# Substitutions in an antibody Fv against YjcQ protein

The target was YjcQ protein: MAQNDYFVIVYQVLKYLYECLKKGEKPEACYLTASAYNIPENYWQYIILSLITEEYVKGIAVNHTKDGVLLGDLPDAIITPKGISYLFENSLIEKAKRTLKDVKEMVPFV

The starting Fv, with each chain numbered sequentially: VH: QVQLQESGPGLVKPSQTLSLTCSFSGFSVSSSSFSVGWIRQPSGKGLEWLAHIWAKGSTDYNPSLKSRLTISKDTSKNQVSLKITSVTAADTAVYFCARSIGFLPIFTSWGQGTLVTVSS VL: DIQMTQSTSSLSASVGDRVTITCRASQSINLELNWYQQKPGKAVKLLIYWADLLESGVPSRFSGSGSGTDYTLTISSLQQEDFATYFCQQSLDFSVTFGQGTKLEIK

Predicted complex (target, then binder):
Amino acid sequence: MAQNDYFVIVYQVLKYLYECLKKGEKPEACYLTASAYNIPENYWQYIILSLITEEYVKGIAVNHTKDGVLLGDLPDAIITPKGISYLFENSLIEKAKRTLKDVKEMVPFV
Amino acid sequence: QVQLQESGPGLVKPSQTLSLTCSFSGFSVSSSSFSVGWIRQPSGKGLEWLAHIWAKGSTDYNPSLKSRLTISKDTSKNQVSLKITSVTAADTAVYFCARSIGFLPIFTSWGQGTLVTVSS
Amino acid sequence: DIQMTQSTSSLSASVGDRVTITCRASQSINLELNWYQQKPGKAVKLLIYWADLLESGVPSRFSGSGSGTDYTLTISSLQQEDFATYFCQQSLDFSVTFGQGTKLEIK
């Protein structure tokens, strides 16, 4: 599985947040890290910012500084109704699947 | 190569606690990709999911059995354990442990299973 | 709780046949349908995940399809080693559930 693909990670993050919401539990910080998905920190930050910008996730403070963006506590993240709708759209899982299929057909560079 | 091996008591008397262990080779319970579930199969019947433990230790349980189940991991022994309290004949089954992909409950590798019989 | 139903408990077929096994969910499961093969004395094997993605090492004669509540596993040309019991499983909830299985037997 191409764990580092944008749509695969988005699907997993939103699904995890939705399960937390259904259980009435806060997300655990260890599942909301770049290392949980084996990706660089700047790519992880991009993904989280995109979820906030699209209003799929709320509850995380975003502070714009001269040197970049600082994110608040990720365990405060809450999936929104828009995020839930996006999670269950066939388009999201189909995008994740298409990426996995495309990676399988490609010859990886060493 | 990832391999899983169940170990259990074979025979357990009613009302006792059933304890099962899953041992791993080629895979570590300390891995950030570690995720393991327990599934059982009564003779001639279908598969029933029991519990799951995720890489950082959070757990999920079958709601109908939750009050009787405890799943845990032991990093020093590279093992996952399942306990089922107050067993009855209905708990007689083959018990499997299985590894899942990341945070997805899709079981990519299974053990051979261990039969547990609950009988007087 | 999402119930998974395999309406056929047993199928008889011959080597070379095209075989279709069906699975129905009690609600839409958004393509989160996985297929497993079980043979006596062997570890259970994942064949297909997310409805139609073939697991590594699984022969190309296996394929999956479906959406919403209705899903199928197809074996395009049945081989001797394919006689087994097949289970579908939903993974939409972390509280996963399996179909009761479809046993594929030699005719």

All structures and binding effects here were predicted by computation, and none was measured in an experiment.

## The CDR3 loops and their neighbors

The first mutant changed VH Lys56 to Gly, Asp60 to Ser, Ile101 to Glu and Phe103 to Leu. Lys56 had packed against target Cys30 and Tyr31, Asp60 had paired with target Lys23, and Phe103 had covered target Tyr31, Ala36 and Tyr37. Ile101 had no steady partner. Predicted affinity decreased sharply, and the starting design remained the reference. No reliable pose emerged, so the cause was unclear.

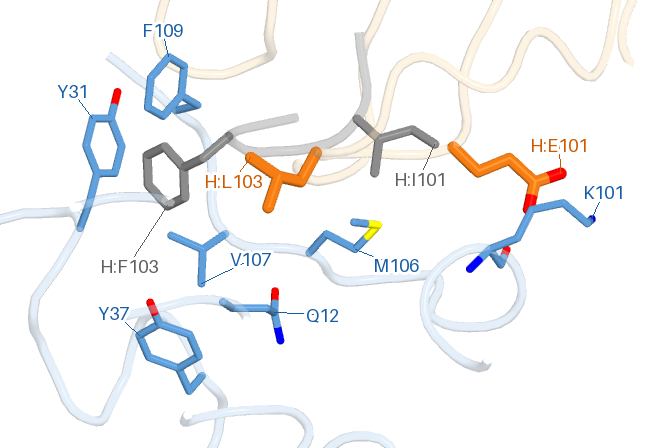
VH Phe103 to Leu and Ile101 to Glu, with old side chains gray, new ones orange, and target residues including Tyr31, Tyr37 and Phe109 blue. These views use one predicted model apiece and draw its polar contacts as dashes; some don't hold up in repeat predictions, and the text doesn't count them.

The next mutant paired VH Phe103 to Leu with VL Phe94 to Tyr, where the old ring had rested on target Lys15 and Glu19. It ranked higher and became the reference. Leu103 kept target Tyr31 and traded Ala36 and Tyr37 for Tyr16, which VL Tyr94 also reached. Packing on that aromatic ring from both chains may have helped, though neither substitution was tested alone.

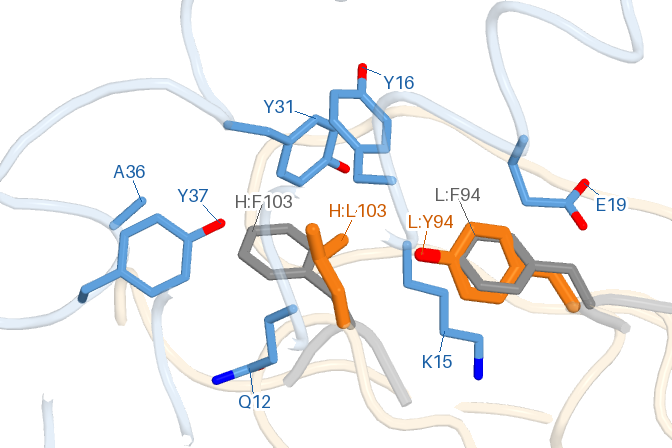
VH Phe103 to Leu and VL Phe94 to Tyr, with target Lys15, Tyr16, Glu19 and Tyr31.

VH Asp60 to Glu then lengthened the partner of target Lys23, while VL Leu92 to Asp altered a residue whose backbone hydrogen-bonded to target Lys15. The pair ranked far lower. Both interactions survived, and Asp92 added a salt bridge to that same Lys15, but VL Tyr94 lost its packing there and VL Asn30 its hydrogen bond to target Tyr11. The new charge pair may not have repaid the cost of shedding water.

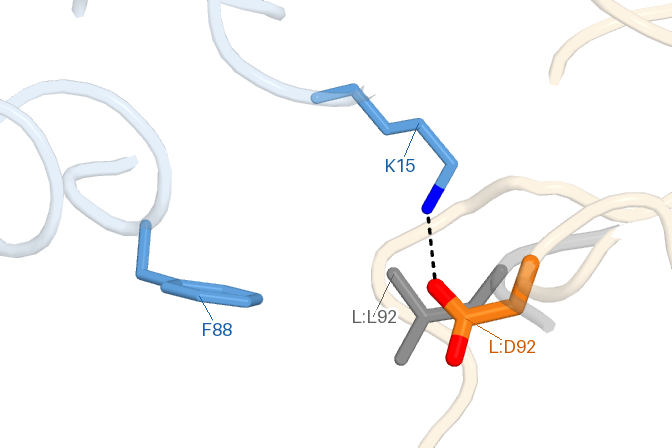
VL Leu92 to Asp, with target Lys15 and Phe88.

VH Ser33 to Gly and Ile101 to Val, at sites without steady contacts, came with VL Asn30 to Asp and Tyr94 to Phe. Asn30 had engaged target Tyr11 and Phe88, and Tyr94 target Lys15, Tyr16 and Glu19. A large decrease in predicted affinity followed, with no dependable structure to explain it.

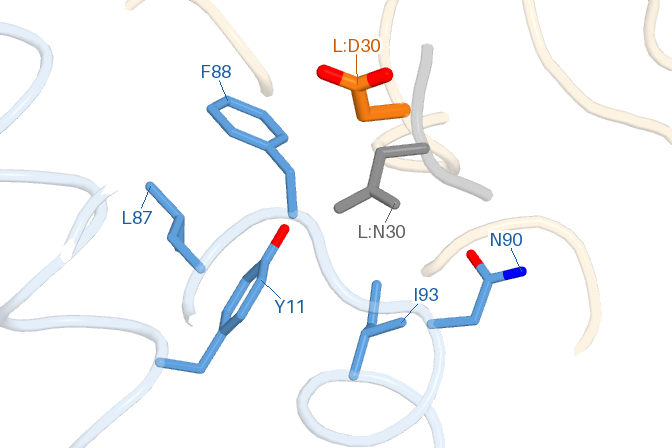
VL Asn30 to Asp, with target Tyr11 and Phe88.

## CDR-L2, CDR-L3 and VH Leu104

One mutant combined VL Tyr49 to Phe, Asp52 to Gln, Leu53 to Tyr and Leu92 to Ile. Tyr49 had touched target Met106, Asp52 had formed a salt bridge with target Lys97, Leu53 had lain along target Lys97, Leu100 and Lys101, and Leu92 had hydrogen-bonded to target Lys15. It ranked far below the reference. Its placement was uncertain, but removing an acid beside a lysine-rich helix plausibly contributed.

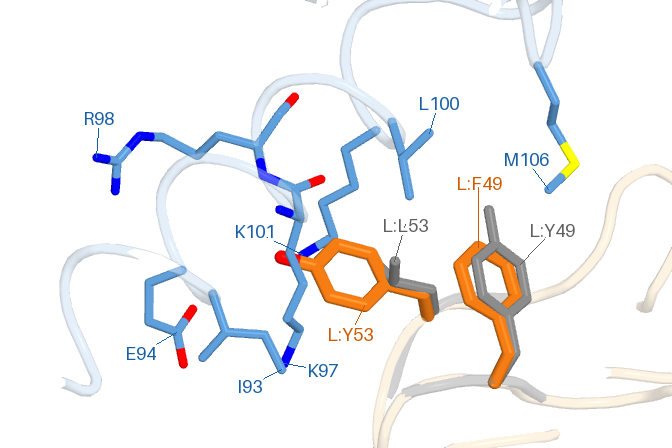
VL Leu53 to Tyr and Tyr49 to Phe, overlaid on the reference pose, with target Lys97, Leu100, Lys101 and Met106.

VH Leu104 to Gly and VL Tyr94 to Asn replaced side chains that had packed on target Gln12 and on target Lys15, Tyr16 and Glu19, respectively. Predicted affinity decreased steeply. The complex could not be modelled with confidence, perhaps because both substitutions removed nonpolar surface facing the same helix.

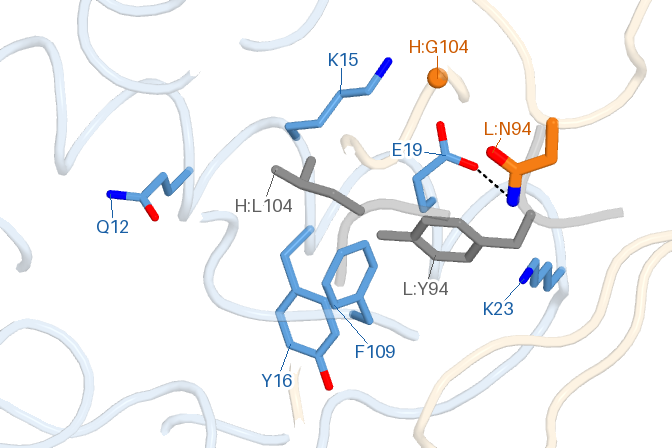
VL Tyr94 to Asn and VH Leu104 to Gly, with target Gln12, Lys15, Tyr16 and Glu19.

## The CDR2 loops and VL position 30

Next came VH Ala55 to Ser, VH Lys56 to Gly and VL Asn30 to Tyr. Ala55 had grazed target Tyr31, Lys56 had leaned on target Cys30 and Tyr31, and Asn30 had contacted target Tyr11 and Phe88. Predicted affinity increased, and all three were carried forward. Gly56 made a backbone hydrogen bond to target Tyr31, while VL Tyr30 packed on target Phe88 without the old hydrogen bond. VH Leu104 also gained target Met1 and Tyr11. Glycine may have let the backbone approach, and tyrosine may have offered broader aromatic packing.

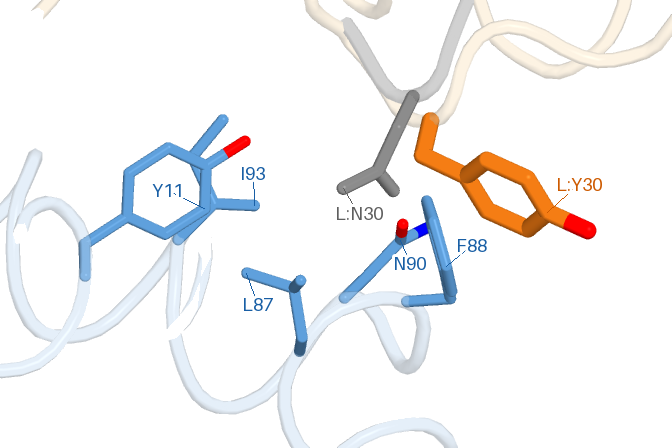
VL Asn30 to Tyr, with target Tyr11, Phe88 and Ile93.

VH Asp60 to Ser was tried with VL Trp50 to Leu, Ser56 to Asn and Ser91 to Phe. Trp50 had spanned target Tyr11, Ile93, Ala96, Lys97 and Leu100. Asp60 had paired with target Lys23, Ser56 had brushed target Lys104, and Ser91 had made a backbone hydrogen bond to target Lys15. The mutant ranked much lower. Asn56 reached target Met1, but Leu50 kept only target Tyr11, and the Asp60 and Ser91 bonds vanished. Leucine was probably too small to replace the broad indole ring.

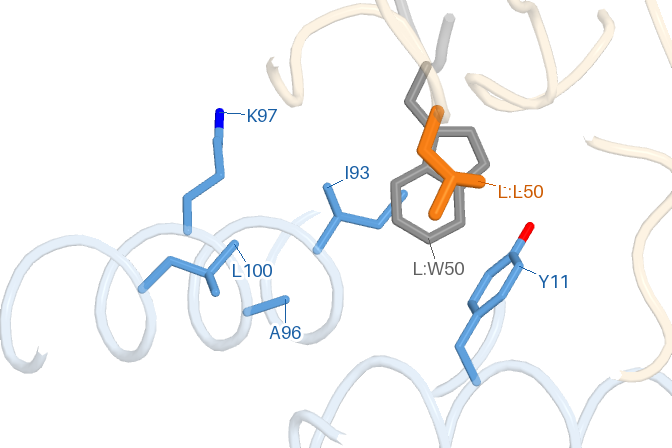
VL Trp50 to Leu, with target Tyr11, Ile93, Ala96, Lys97 and Leu100.

Another mutant carried VH Gly56 to Ser, VH Leu104 to Ser and VL Tyr49 to Leu. Gly56 had bonded to target Tyr31, Leu104 had packed on target Met1, Tyr11 and Gln12, and Tyr49 had skimmed target Leu100. Predicted affinity decreased greatly. With no trustworthy pose, the loss of leucine's packing was only a plausible explanation.

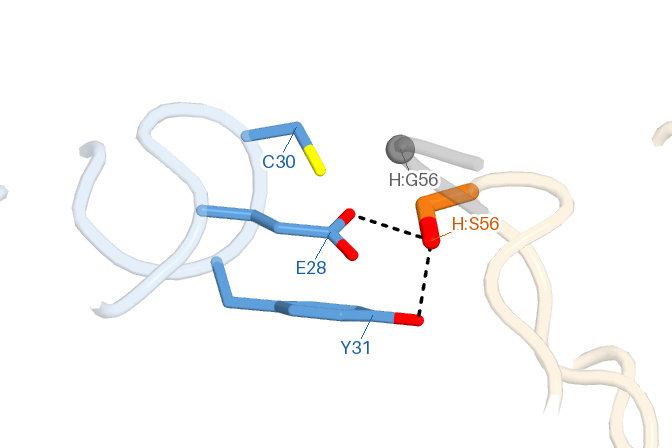
VH Gly56 to Ser, with target Glu28, Cys30 and Tyr31.

VH Ile101 to Lys changed a residue now resting on target Met1. It came with VL Asp52 to Trp and Leu53 to Trp, where the old residues had engaged target Lys97 and Lys101 by charge and by packing. This combination ranked far lower and gave no convincing complex. The tryptophans may have crowded the helix while sacrificing its salt bridges.

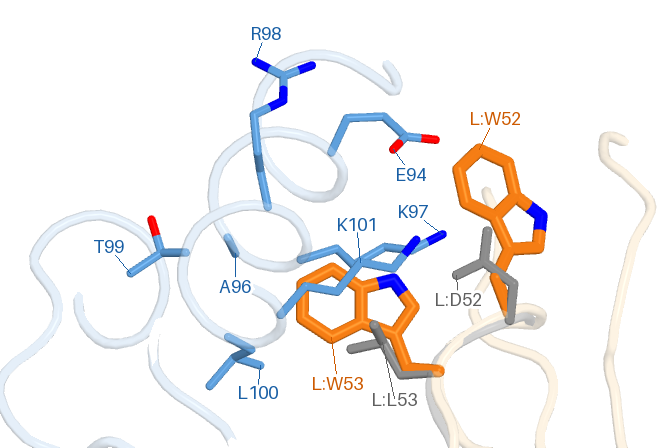
VL Leu53 to Trp and Asp52 to Trp, overlaid on the reference pose, with target Lys97, Leu100 and Lys101.

## VH positions 101 and 60

Among VH Val29 to Leu, Ser35 to Gly, Ile101 to Phe and Pro105 to Ile, only position 101 had a steady partner, target Met1. The mutant ranked higher and took over as the reference. Phe101 packed on target Met1 and Gln3, VH Leu103 gained target Gln12, and VH Leu104 gained target Lys15. VH Ser58 switched its hydrogen bond from target Tyr31 to Glu28. The larger ring may have fitted the target's N-terminus better, although the other substitutions could have reshaped the loops indirectly.

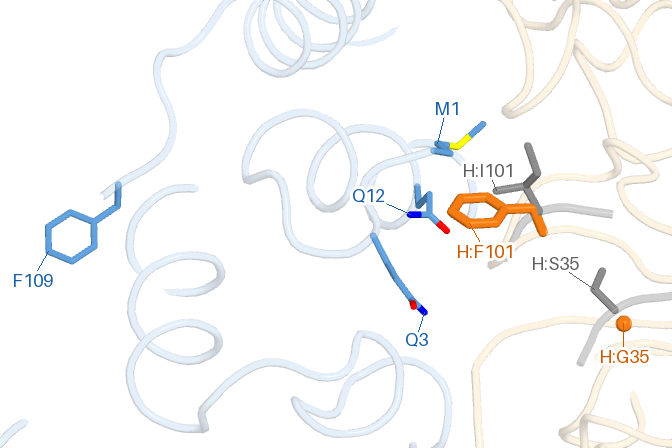
VH Ile101 to Phe and Ser35 to Gly, with target Met1, Gln3 and Gln12.

VH Ser58 to Gly, Asp60 to Ser and Phe101 to Gly were joined by VL Tyr30 to Asn. Their target partners had been, in order, Glu28, Lys23, Met1 with Gln3, and Phe88. Predicted affinity decreased markedly. The pose shifted, and although Asn30 still touched target Phe88, the VH sites lost their partners and VH Leu104 left target Tyr11 and Lys15. The smaller VH residues probably removed support for the earlier orientation.

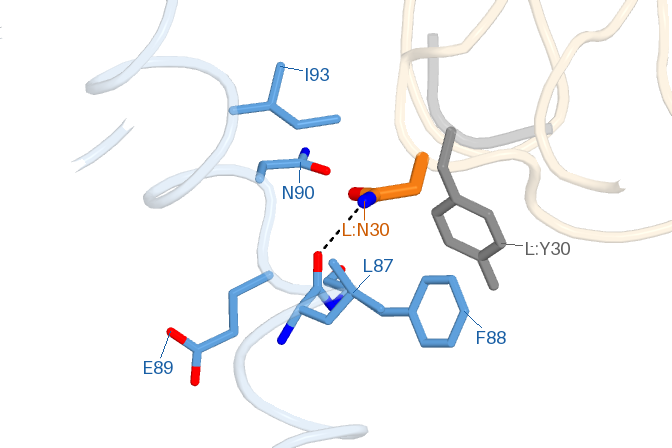
VL Tyr30 to Asn, with target Phe88 and Ile93.

VH Asp60 to Tyr and VL Asp93 to Arg replaced the partner of target Lys23 and an acid lying loosely near target Lys15, Glu19 and Lys22. The result ranked far lower. The Fv moved, leaving both new residues only grazing target Tyr31 and separating VH Phe101 from target Met1. A more positive surface likely suited these lysines poorly.

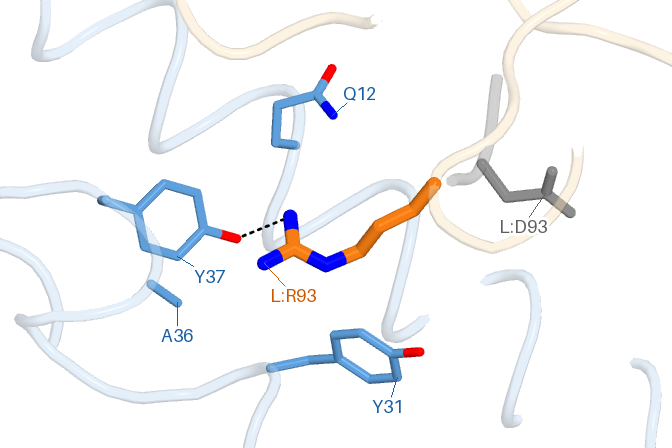
VL Asp93 to Arg, with the reference overlaid on the new pose near target Tyr31, Ala36 and Tyr37.

## CDR-H2 alongside CDR-H3

VH Gly56 to Tyr, Ser58 to Thr and Thr59 to Val altered hydrogen-bond partners of target Tyr31 and Glu28 and a faint contact with target Lys23. The same mutant had VH Leu104 to Val, where leucine had packed on target Tyr11, Gln12 and Lys15. Predicted affinity decreased substantially. Tyr56 reached target Cys30, but the hydrogen bonds were lost and Val104 scarcely met target Lys15. Losses in either loop could have been responsible.

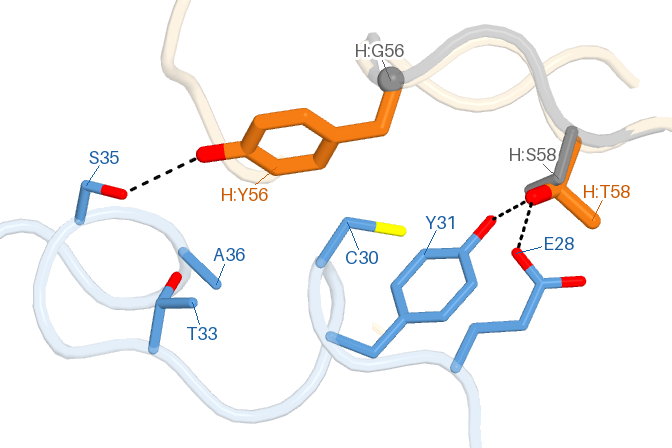
VH Gly56 to Tyr and Ser58 to Thr, with the reference overlaid on the new pose near target Glu28, Cys30 and Tyr31.

VH Leu104 to Val was also paired with VH Ser55 to Asp, where serine had made a backbone hydrogen bond to target Tyr31. This mutant ranked much lower. That bond disappeared, and Val104 retained target Tyr11 and Lys15 but lost Gln12. Valine's shorter reach fitted both of its results, though it was never isolated.

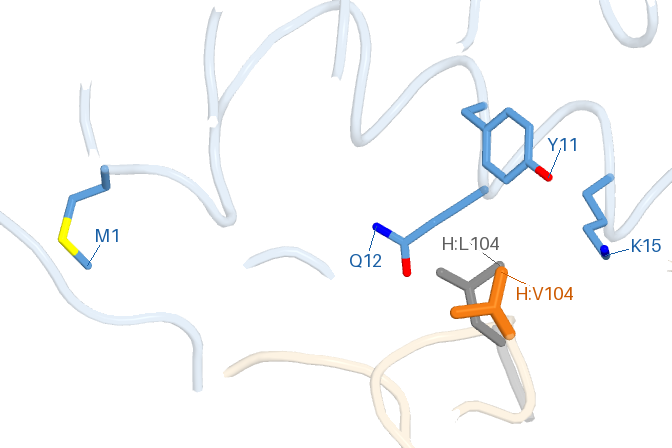
VH Leu104 to Val, with target Tyr11, Gln12 and Lys15.

VH Asp60 to Tyr and Phe101 to Ile came with VL Asp52 to Tyr. Asp60 had paired with target Lys23, Asp52 with target Lys97 and Lys101, and Phe101 had covered target Met1 and Gln3. Predicted affinity decreased sharply. The tyrosines packed on target Lys23 and Lys97, while Ile101 lost the N-terminal contacts. Packing on lysines was apparently a poor substitute for pairing with their charges.

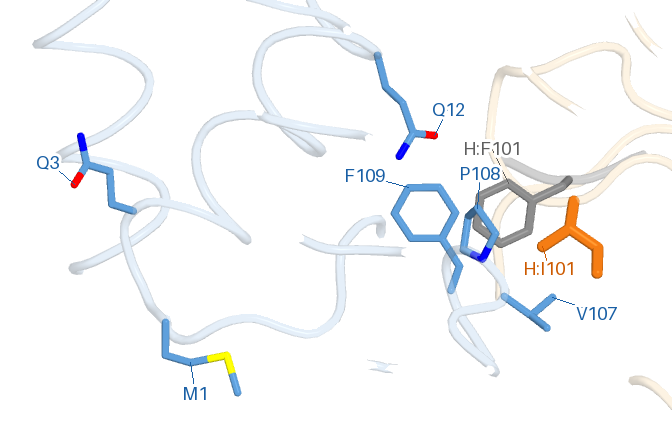
VH Phe101 to Ile, with target Met1, Gln3 and Phe109.

## The whole interface

The best design was the mutant that introduced VH Phe101, and it ranked far higher than the start. Its accumulated changes were VH Leu29, Gly35, Ser55, Gly56, Phe101, Leu103 and Ile105, with VL Tyr30 and Tyr94.

Its sequence was: VH: QVQLQESGPGLVKPSQTLSLTCSFSGFSLSSSSFGVGWIRQPSGKGLEWLAHIWSGGSTDYNPSLKSRLTISKDTSKNQVSLKITSVTAADTAVYFCARSFGLLIIFTSWGQGTLVTVSS VL: DIQMTQSTSSLSASVGDRVTITCRASQSIYLELNWYQQKPGKAVKLLIYWADLLESGVPSRFSGSGSGTDYTLTISSLQQEDFATYFCQQSLDYSVTFGQGTKLEIK

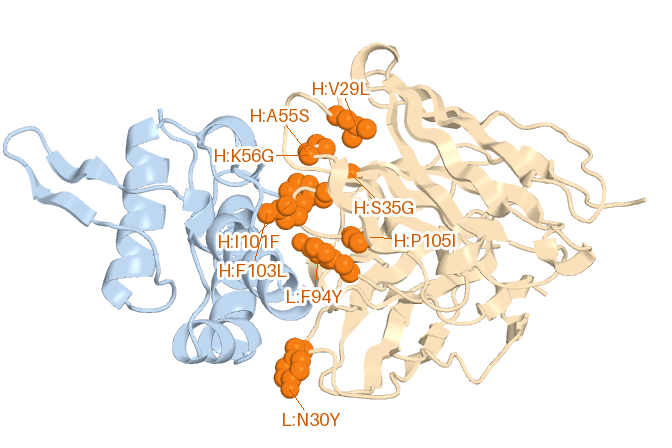
The final complex, with the target pale blue, the Fv pale orange and the changed side chains as orange spheres.

Because substitutions always came in groups, preferences at single positions remained inferences. The predictions favored leucines at VH 103 and 104 against the target helix bearing Tyr11, Gln12, Lys15 and Tyr16, with VL Glu32 pairing with target Lys15. They favored aromatic rings at VH 101 by the target's N-terminus, at VL 30 by target Phe88 and at VL 94 by target Glu19, plus VL Trp50 bridging target Tyr11 and the Ile93 to Leu100 stretch.

They also favored VH Asp60 facing target Lys23, VL Asp52 and Leu53 facing target Lys97 and Lys101, and small residues at VH 55, 56 and 58 for hydrogen bonds to target Tyr31 and Glu28. They disfavored combinations that replaced those aspartates, shrank VH Leu104, VH Phe101 or VL Trp50, or charged VH 101. Extra acids were no general remedy, since mutants adding them at VL 30, VL 92 or VH 55 all ranked far lower.